# Minibinder swaps against the acetolactate synthase small subunit

A tyrosine partway along a β-strand is the landmark of this site on the acetolactate synthase small subunit from Peptoniphilus coxii. The starting design, a 70-residue minibinder, pairs its first strand with that target strand.

Target: MENNQLIKLRLSNNVGNLNRVVGVLSRIGSKITSMSCYSKPEDDQCVVNFSADIAPRDRRLVYYQIKNLQDVLSVEMVEKDSSLVRESALVRIPTSYATDVALQDIMDTYRIQVVHRSGKSLVLEVVGRPEKIEGFLDAVNEFSPLEVQRGGAITMDRERKDD

Starting binder: DDDLEFLAGFRWNIEKKGNELVGSIIDLKTKKGAVLKLDLKTGKIEAKEVDPEPAKILAKLVLKLIPYFT

Predicted complex (target, then binder):
Amino acid sequence: MENNQLIKLRLSNNVGNLNRVVGVLSRIGSKITSMSCYSKPEDDQCVVNFSADIAPRDRRLVYYQIKNLQDVLSVEMVEKDSSLVRESALVRIPTSYATDVALQDIMDTYRIQVVHRSGKSLVLEVVGRPEKIEGFLDAVNEFSPLEVQRGGAITMDRERKDD
Amino acid sequence: DDDLEFLAGFRWNIEKKGNELVGSIIDLKTKKGAVLKLDLKTGKIEAKEVDPEPAKILAKLVLKLIPYFT
């Protein structure tokens, strides 16, 4: 049972204030699992992508309460079927595991790319849907990961709305 | 000021991983940045690849967002 909902916001940089947005989630008791923001210096908008634990029955309420906030220009509850959702992660593993059969099976299953190798460590890259990233990270946890870096999800509609 | 603010000219990310908040920030103009981890049980912050100014900004964001991740 997954209550995790990915939400994409466009907020005004001039009057942008995440307090009201997170206040909506706090009132429902939903918690954020990730949040990312991108705002060019010259833009008057910020694009925020966040994931929150929102029960399906609360998602419509959350949508309207966020949509109606004064400083929110748009809100999208990202649907898996209508949107491409991609993440990437880098995992550093000790090189001593390089010939481990179980690790090799995991790397084959998740189609992992080795992006760096030294005498002491390997750096593995996984790219895909959030579920793939989570599965890979869980699977390699037993191989003594030295560090993990994970980028926030990025999204794009499968079809442009203007077309 | 307790308001969460957008930081024009930055890309930042904060994610909960078990008992940690892990954050990163990049100044899109200067390319300087920081990565940090906050242990939610102890309140301890570890920083890595730290440029001082982005690191201060990121720490402030992470600390303000704790209530919404926990």

All structures and binding effects here come from computation, with no measurement behind them. Each mutant is made from the best design so far, the incumbent, and compared with it.

## 1. A8->V/E15->P

A8->V/E15->P within the binding region is predicted to strongly disfavor binding. In the incumbent, loop residue A8 grazes target S39, and first-strand E15 rests against target S34. The mutant has no reliable pose. Proline lacks an amide hydrogen and may distort the pairing strand, but neither swap is tested alone.

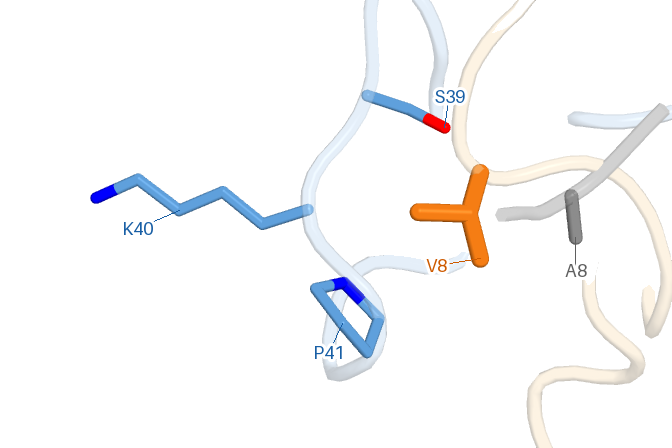
A8->V near target S39, K40 and P41, with the old side chain gray, the new one orange and target residues blue. Each close-up shows one of several predicted models, with close polar atoms joined by dashes; a bond that most other predictions lack is treated as absent in the text.

## 2. K17->Q/K48->A

With K17->Q/K48->A, the modelled complex holds about as before. On the binder's first strand, K17 brushes target V148, Q149 and R150, and glutamine still skims V148 and R150. Alanine on the fourth strand gives up K48's salt bridge to target E147, while binder E15 comes near the like-charged target E87. The bridge appears dispensable.

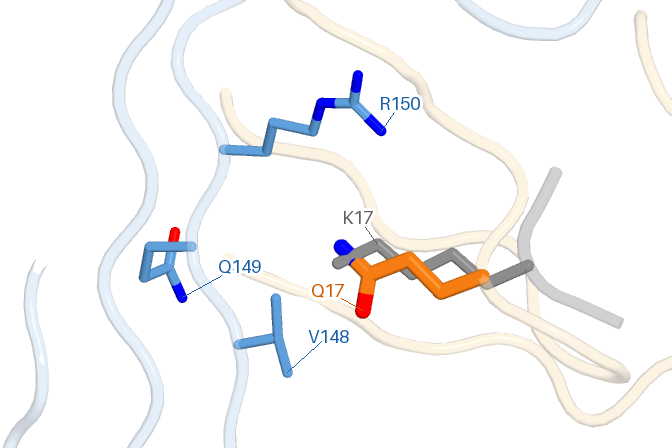
K17->Q near target V148, Q149 and R150.

## 3. K17->H

Under the K17->H variant, interaction with the target is expected to be essentially unaffected. Histidine keeps only a glancing contact with target R150, and binder E15 again approaches target E87. Position 17 seems too peripheral for these swaps to matter.

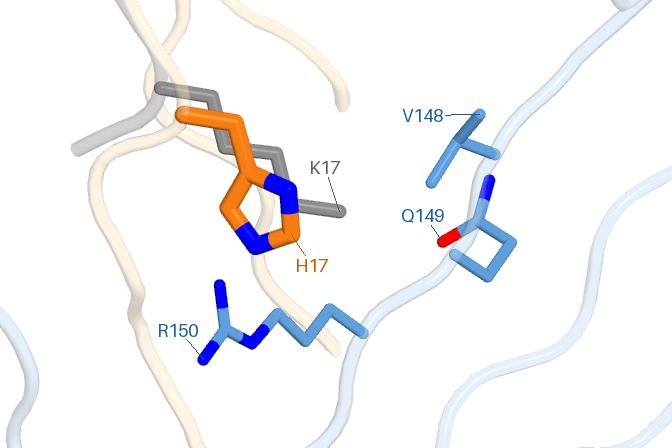
K17->H near target V148, Q149 and R150.

## 4. D3->E/E15->Y

D3->E/E15->Y on the target: a probable wash. Binder loop residue D3 lies against target N17 and hydrogen-bonds to N19, whereas the longer glutamate only grazes G16 and N19. Tyrosine at 15 keeps the contact with target S34 and adds R150. The changes may offset each other, or both may matter little.

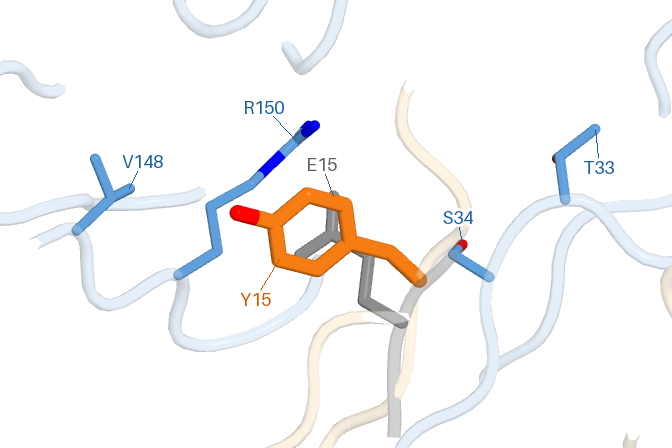
E15->Y beside target T33, S34, V148 and R150.

## 5. L4->D

L4->D in the binder's opening loop is predicted to disfavor binding. Leucine nestles against target L18, N19 and V22, and its backbone hydrogen-bonds to L18 and N19. Aspartate holds no lasting contact. A carboxylate probably suits this largely nonpolar helical patch poorly, and the backbone bonds go with the packing.

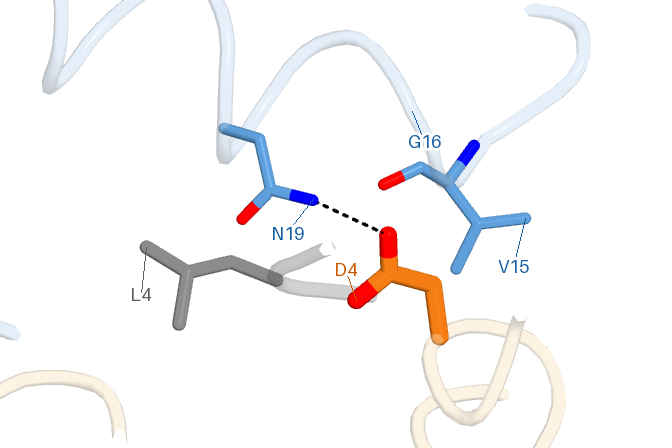
L4->D near target V15, G16 and N19, with the old binder overlaid on the new pose.

## 6. L4->M/F69->L

Owing to L4->M/F69->L, the complex is predicted to weaken sharply. The incumbent's L4 sits against the target helix, and F69, on the binder's helix, covers target I32, T33 and S34. The mutant cannot be placed with confidence. Both swaps stay hydrophobic, so shape may matter, though either could be responsible.

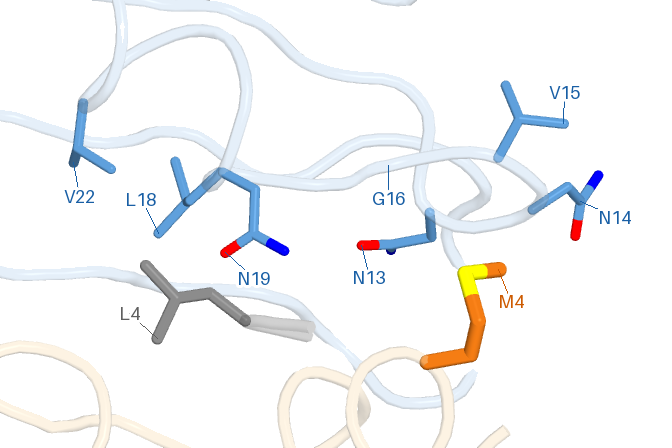
L4->M near target L18, N19 and V22, with the mutant overlaid on the earlier pose.

## 7. F10->V

Under the F10->V variant, the modelled interaction is about unchanged. This first-strand position binds target S39 through its backbone, and valine preserves that pairing. Being β-branched, valine suits a strand, and the ring appears unnecessary.

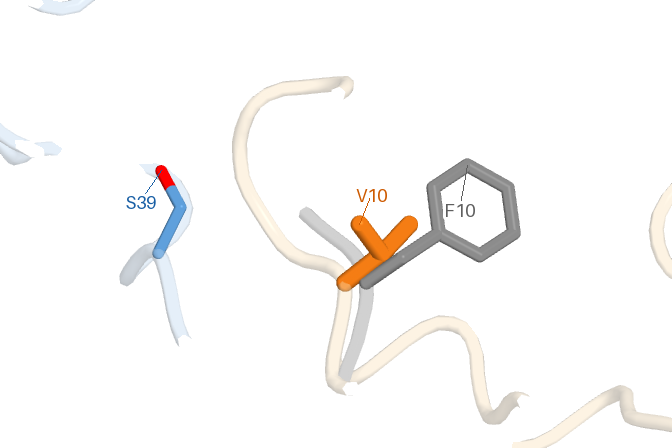
F10->V beside target S39.

## 8. F10->I/W12->M

F10->I/W12->M on the target: a probable impairment. Both first-strand positions keep their backbone bonds, to target S39 and C37 respectively. However, tryptophan spans target L18, M35 and C37, while methionine reaches only C37. Binder D3 gains contact with target V15, and the K48 bridge disappears. Since valine is tolerated at 10, losing the broad indole is the likelier cause, though it is not isolated.

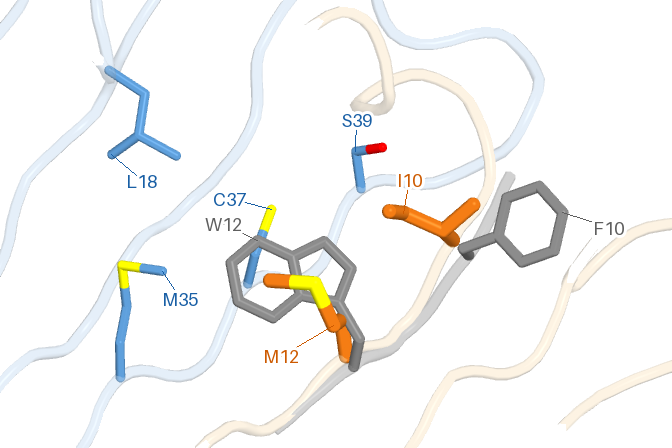
W12->M and F10->I beside target L18, M35, C37 and S39.

## 9. D3->K/F69->L

D3->K/F69->L within the binding region is predicted to disfavor binding heavily. Lysine reverses the charge of the loop residue that bonds to target N19, and leucine removes the ring over target I32 to S34. No dependable pose emerges. Sharing F69->L with mutant 6 casts suspicion on that swap, although it never appears alone.

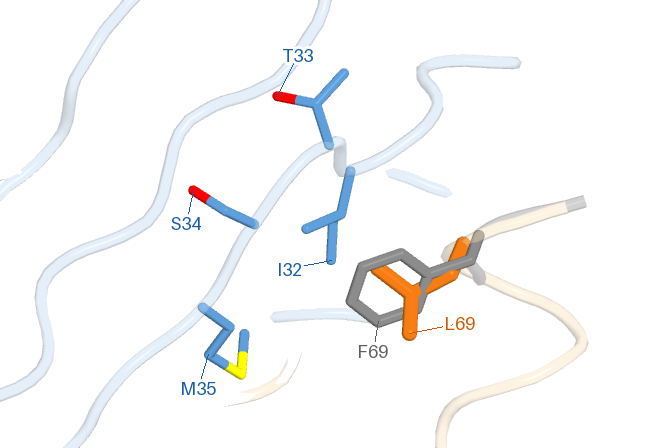
F69->L beside target I32, T33, S34 and M35.

## 10. L7->E

With L7->E, the complex is expected to stay much as it is. Leucine and glutamate alike make only fleeting contact with target S39, so this loop position seems free to carry a charge. The binder's K48 bridge is again lost without evident cost.

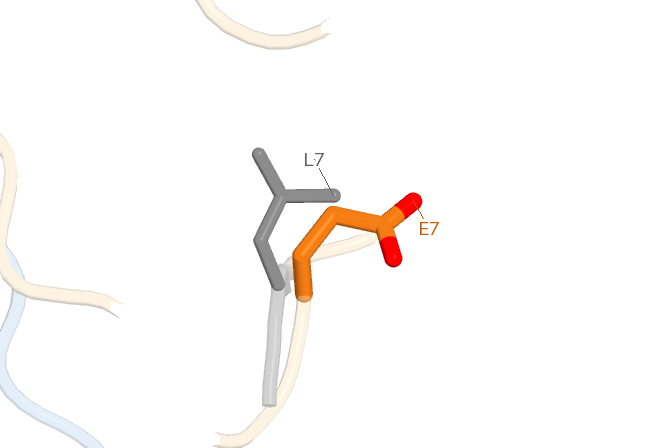
L7->E, with no target residue close enough to draw.

## 11. L28->P/Y68->F

Under the L28->P/Y68->F variant, interaction is predicted to be strongly disfavored. On the binder's helix, phenylalanine retains tyrosine's contacts with target V22 and S26 and its backbone bond to I32. Loop residue 28 shifts from target Y38 to P41, binder G9 and F10 lose their pairing with target S39, and the K48 bridge goes. Proline may reshape the loop and pry that end of the strand away, but a role for the missing hydroxyl cannot be excluded.

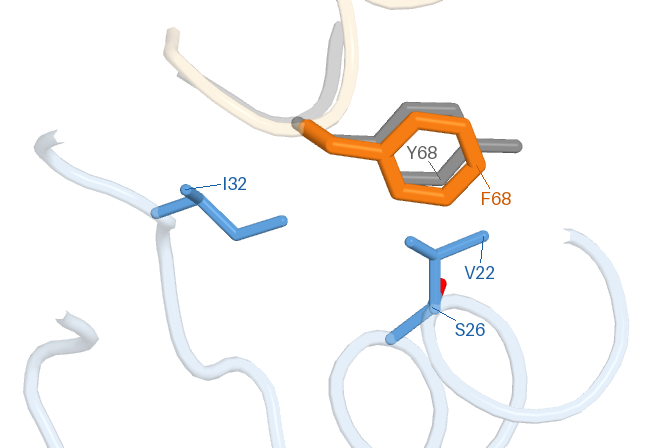
Y68->F beside target V22, S26 and I32, with the old binder overlaid on the new pose.

## 12. R11->F

R11->F on the target: a probable improvement. This first-strand position lies against target Y38 before and after the swap. An aromatic ring plausibly fits the tyrosine better than a flexible, charged arginine does. The gain comes despite loss of the K48 bridge, and this mutant becomes the incumbent.

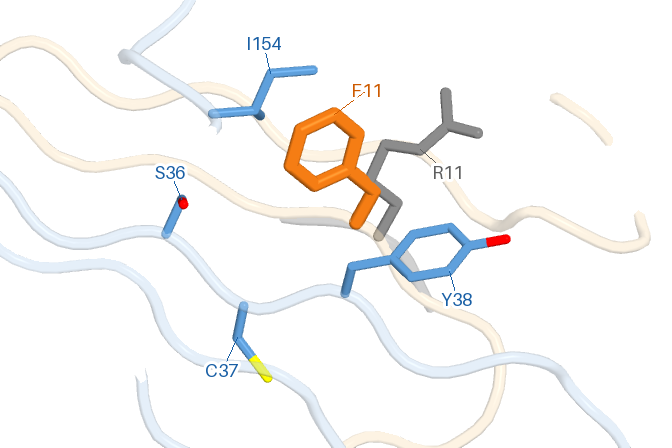
R11->F beside target S36, C37, Y38 and I154.

## 13. F6->S/A8->K

F6->S/A8->K in the binder's opening loop is predicted to favor binding. F6 lies against target N13, D44, Q45 and C46, and serine lets go of them. Where A8 only skims target S39, K40, P41 and D43, lysine leans on P41, hydrogen-bonds to the D43 backbone and forms a salt bridge with D44. A positive charge suits this acidic loop, though the swaps cannot be credited separately. Both join F11 in the new incumbent.

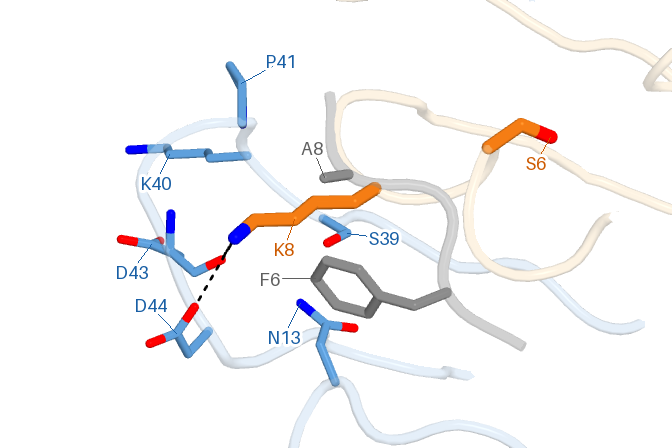
F6->S and A8->K near target N13, P41, D43 and D44, with the old binder overlaid on the new pose.

## 14. F10->S

Owing to F10->S, the modelled complex weakens. The backbone bond to target S39 survives, while binder L28 loses target P41 and binder L4 picks up target V15. These contacts explain little. Since valine is tolerated in the earlier background, a nonpolar, strand-favoring side chain may be needed to brace the binder.

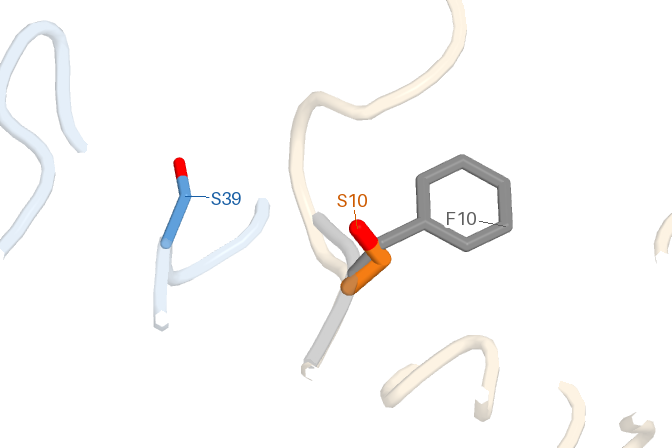
F10->S beside target S39, with the old binder overlaid on the new pose.

## 15. N13->E

Under the N13->E variant, predicted binding is about level with the incumbent's. Asparagine and glutamate both rest against target S36 from the binder's first strand, although the pose shifts. The added charge brings no clear benefit.

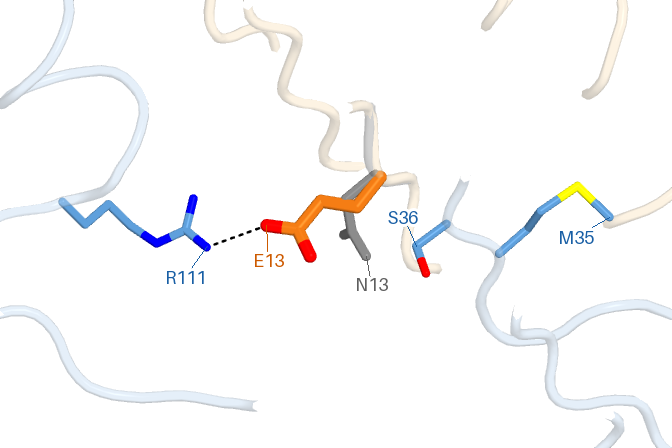
N13->E near target M35, S36 and R111, with the old binder overlaid on the new pose.

## 16. W12->Y/L28->V

W12->Y/L28->V on the target: a probable severe impairment. The incumbent's W12 covers target L18, M35 and C37, and its loop residue L28 meets target Y38 and P41. No trustworthy pose is found for the mutant. Smaller side chains may leave both patches underfilled, but their shares of the loss are unknown.

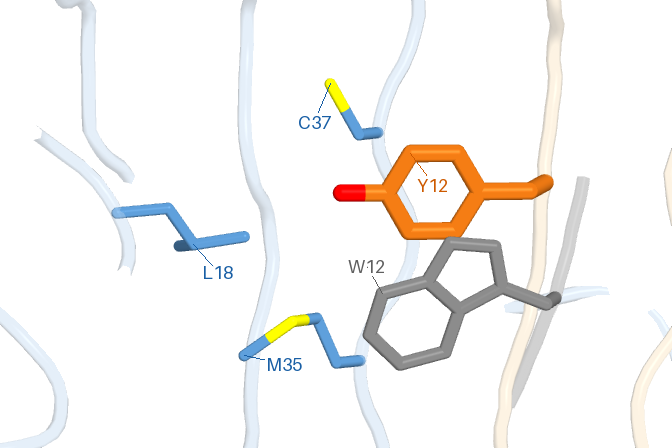
W12->Y beside target L18, M35 and C37.

## The best design

Mutant 13 is the best overall, carrying F6->S/A8->K/R11->F. It has a confidently modelled interface and is predicted to bind far better than the start.

Final binder: DDDLESLKGFFWNIEKKGNELVGSIIDLKTKKGAVLKLDLKTGKIEAKEVDPEPAKILAKLVLKLIPYFT

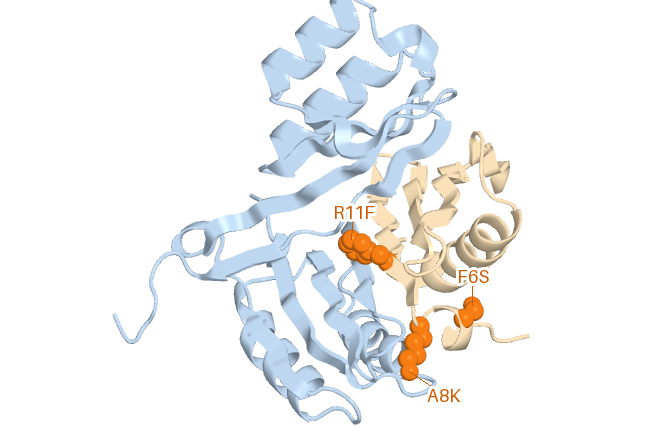
The final complex, with the target pale blue, the binder pale orange and side chains that differ from the start as orange spheres.

## What this target wants

The predictions favor an unbroken binder strand from G9 to K16, paired with target S39, C37, M35 and T33. Along it, they favor phenylalanine at 11 against target Y38, tryptophan at 12 over target L18, M35 and C37, and a nonpolar residue at 10. Lysine at 8, tested together with serine at 6, complements the target's acidic loop.

Binder L28 against target Y38 and P41, Y68 against the target helix, and F69 over target I32 to S34 complete the interface. Every mutant altering these residues or W12 is predicted to bind worse, though always with a second swap present. Binder positions 7, 13, 17 and 48 tolerate the swaps tried.

The predictions argue against serine at 10 and aspartate at 4, although L4 is not among the final design's main contacts. More tentatively, they discourage proline at 15 or 28 and smaller side chains at 12 or 69.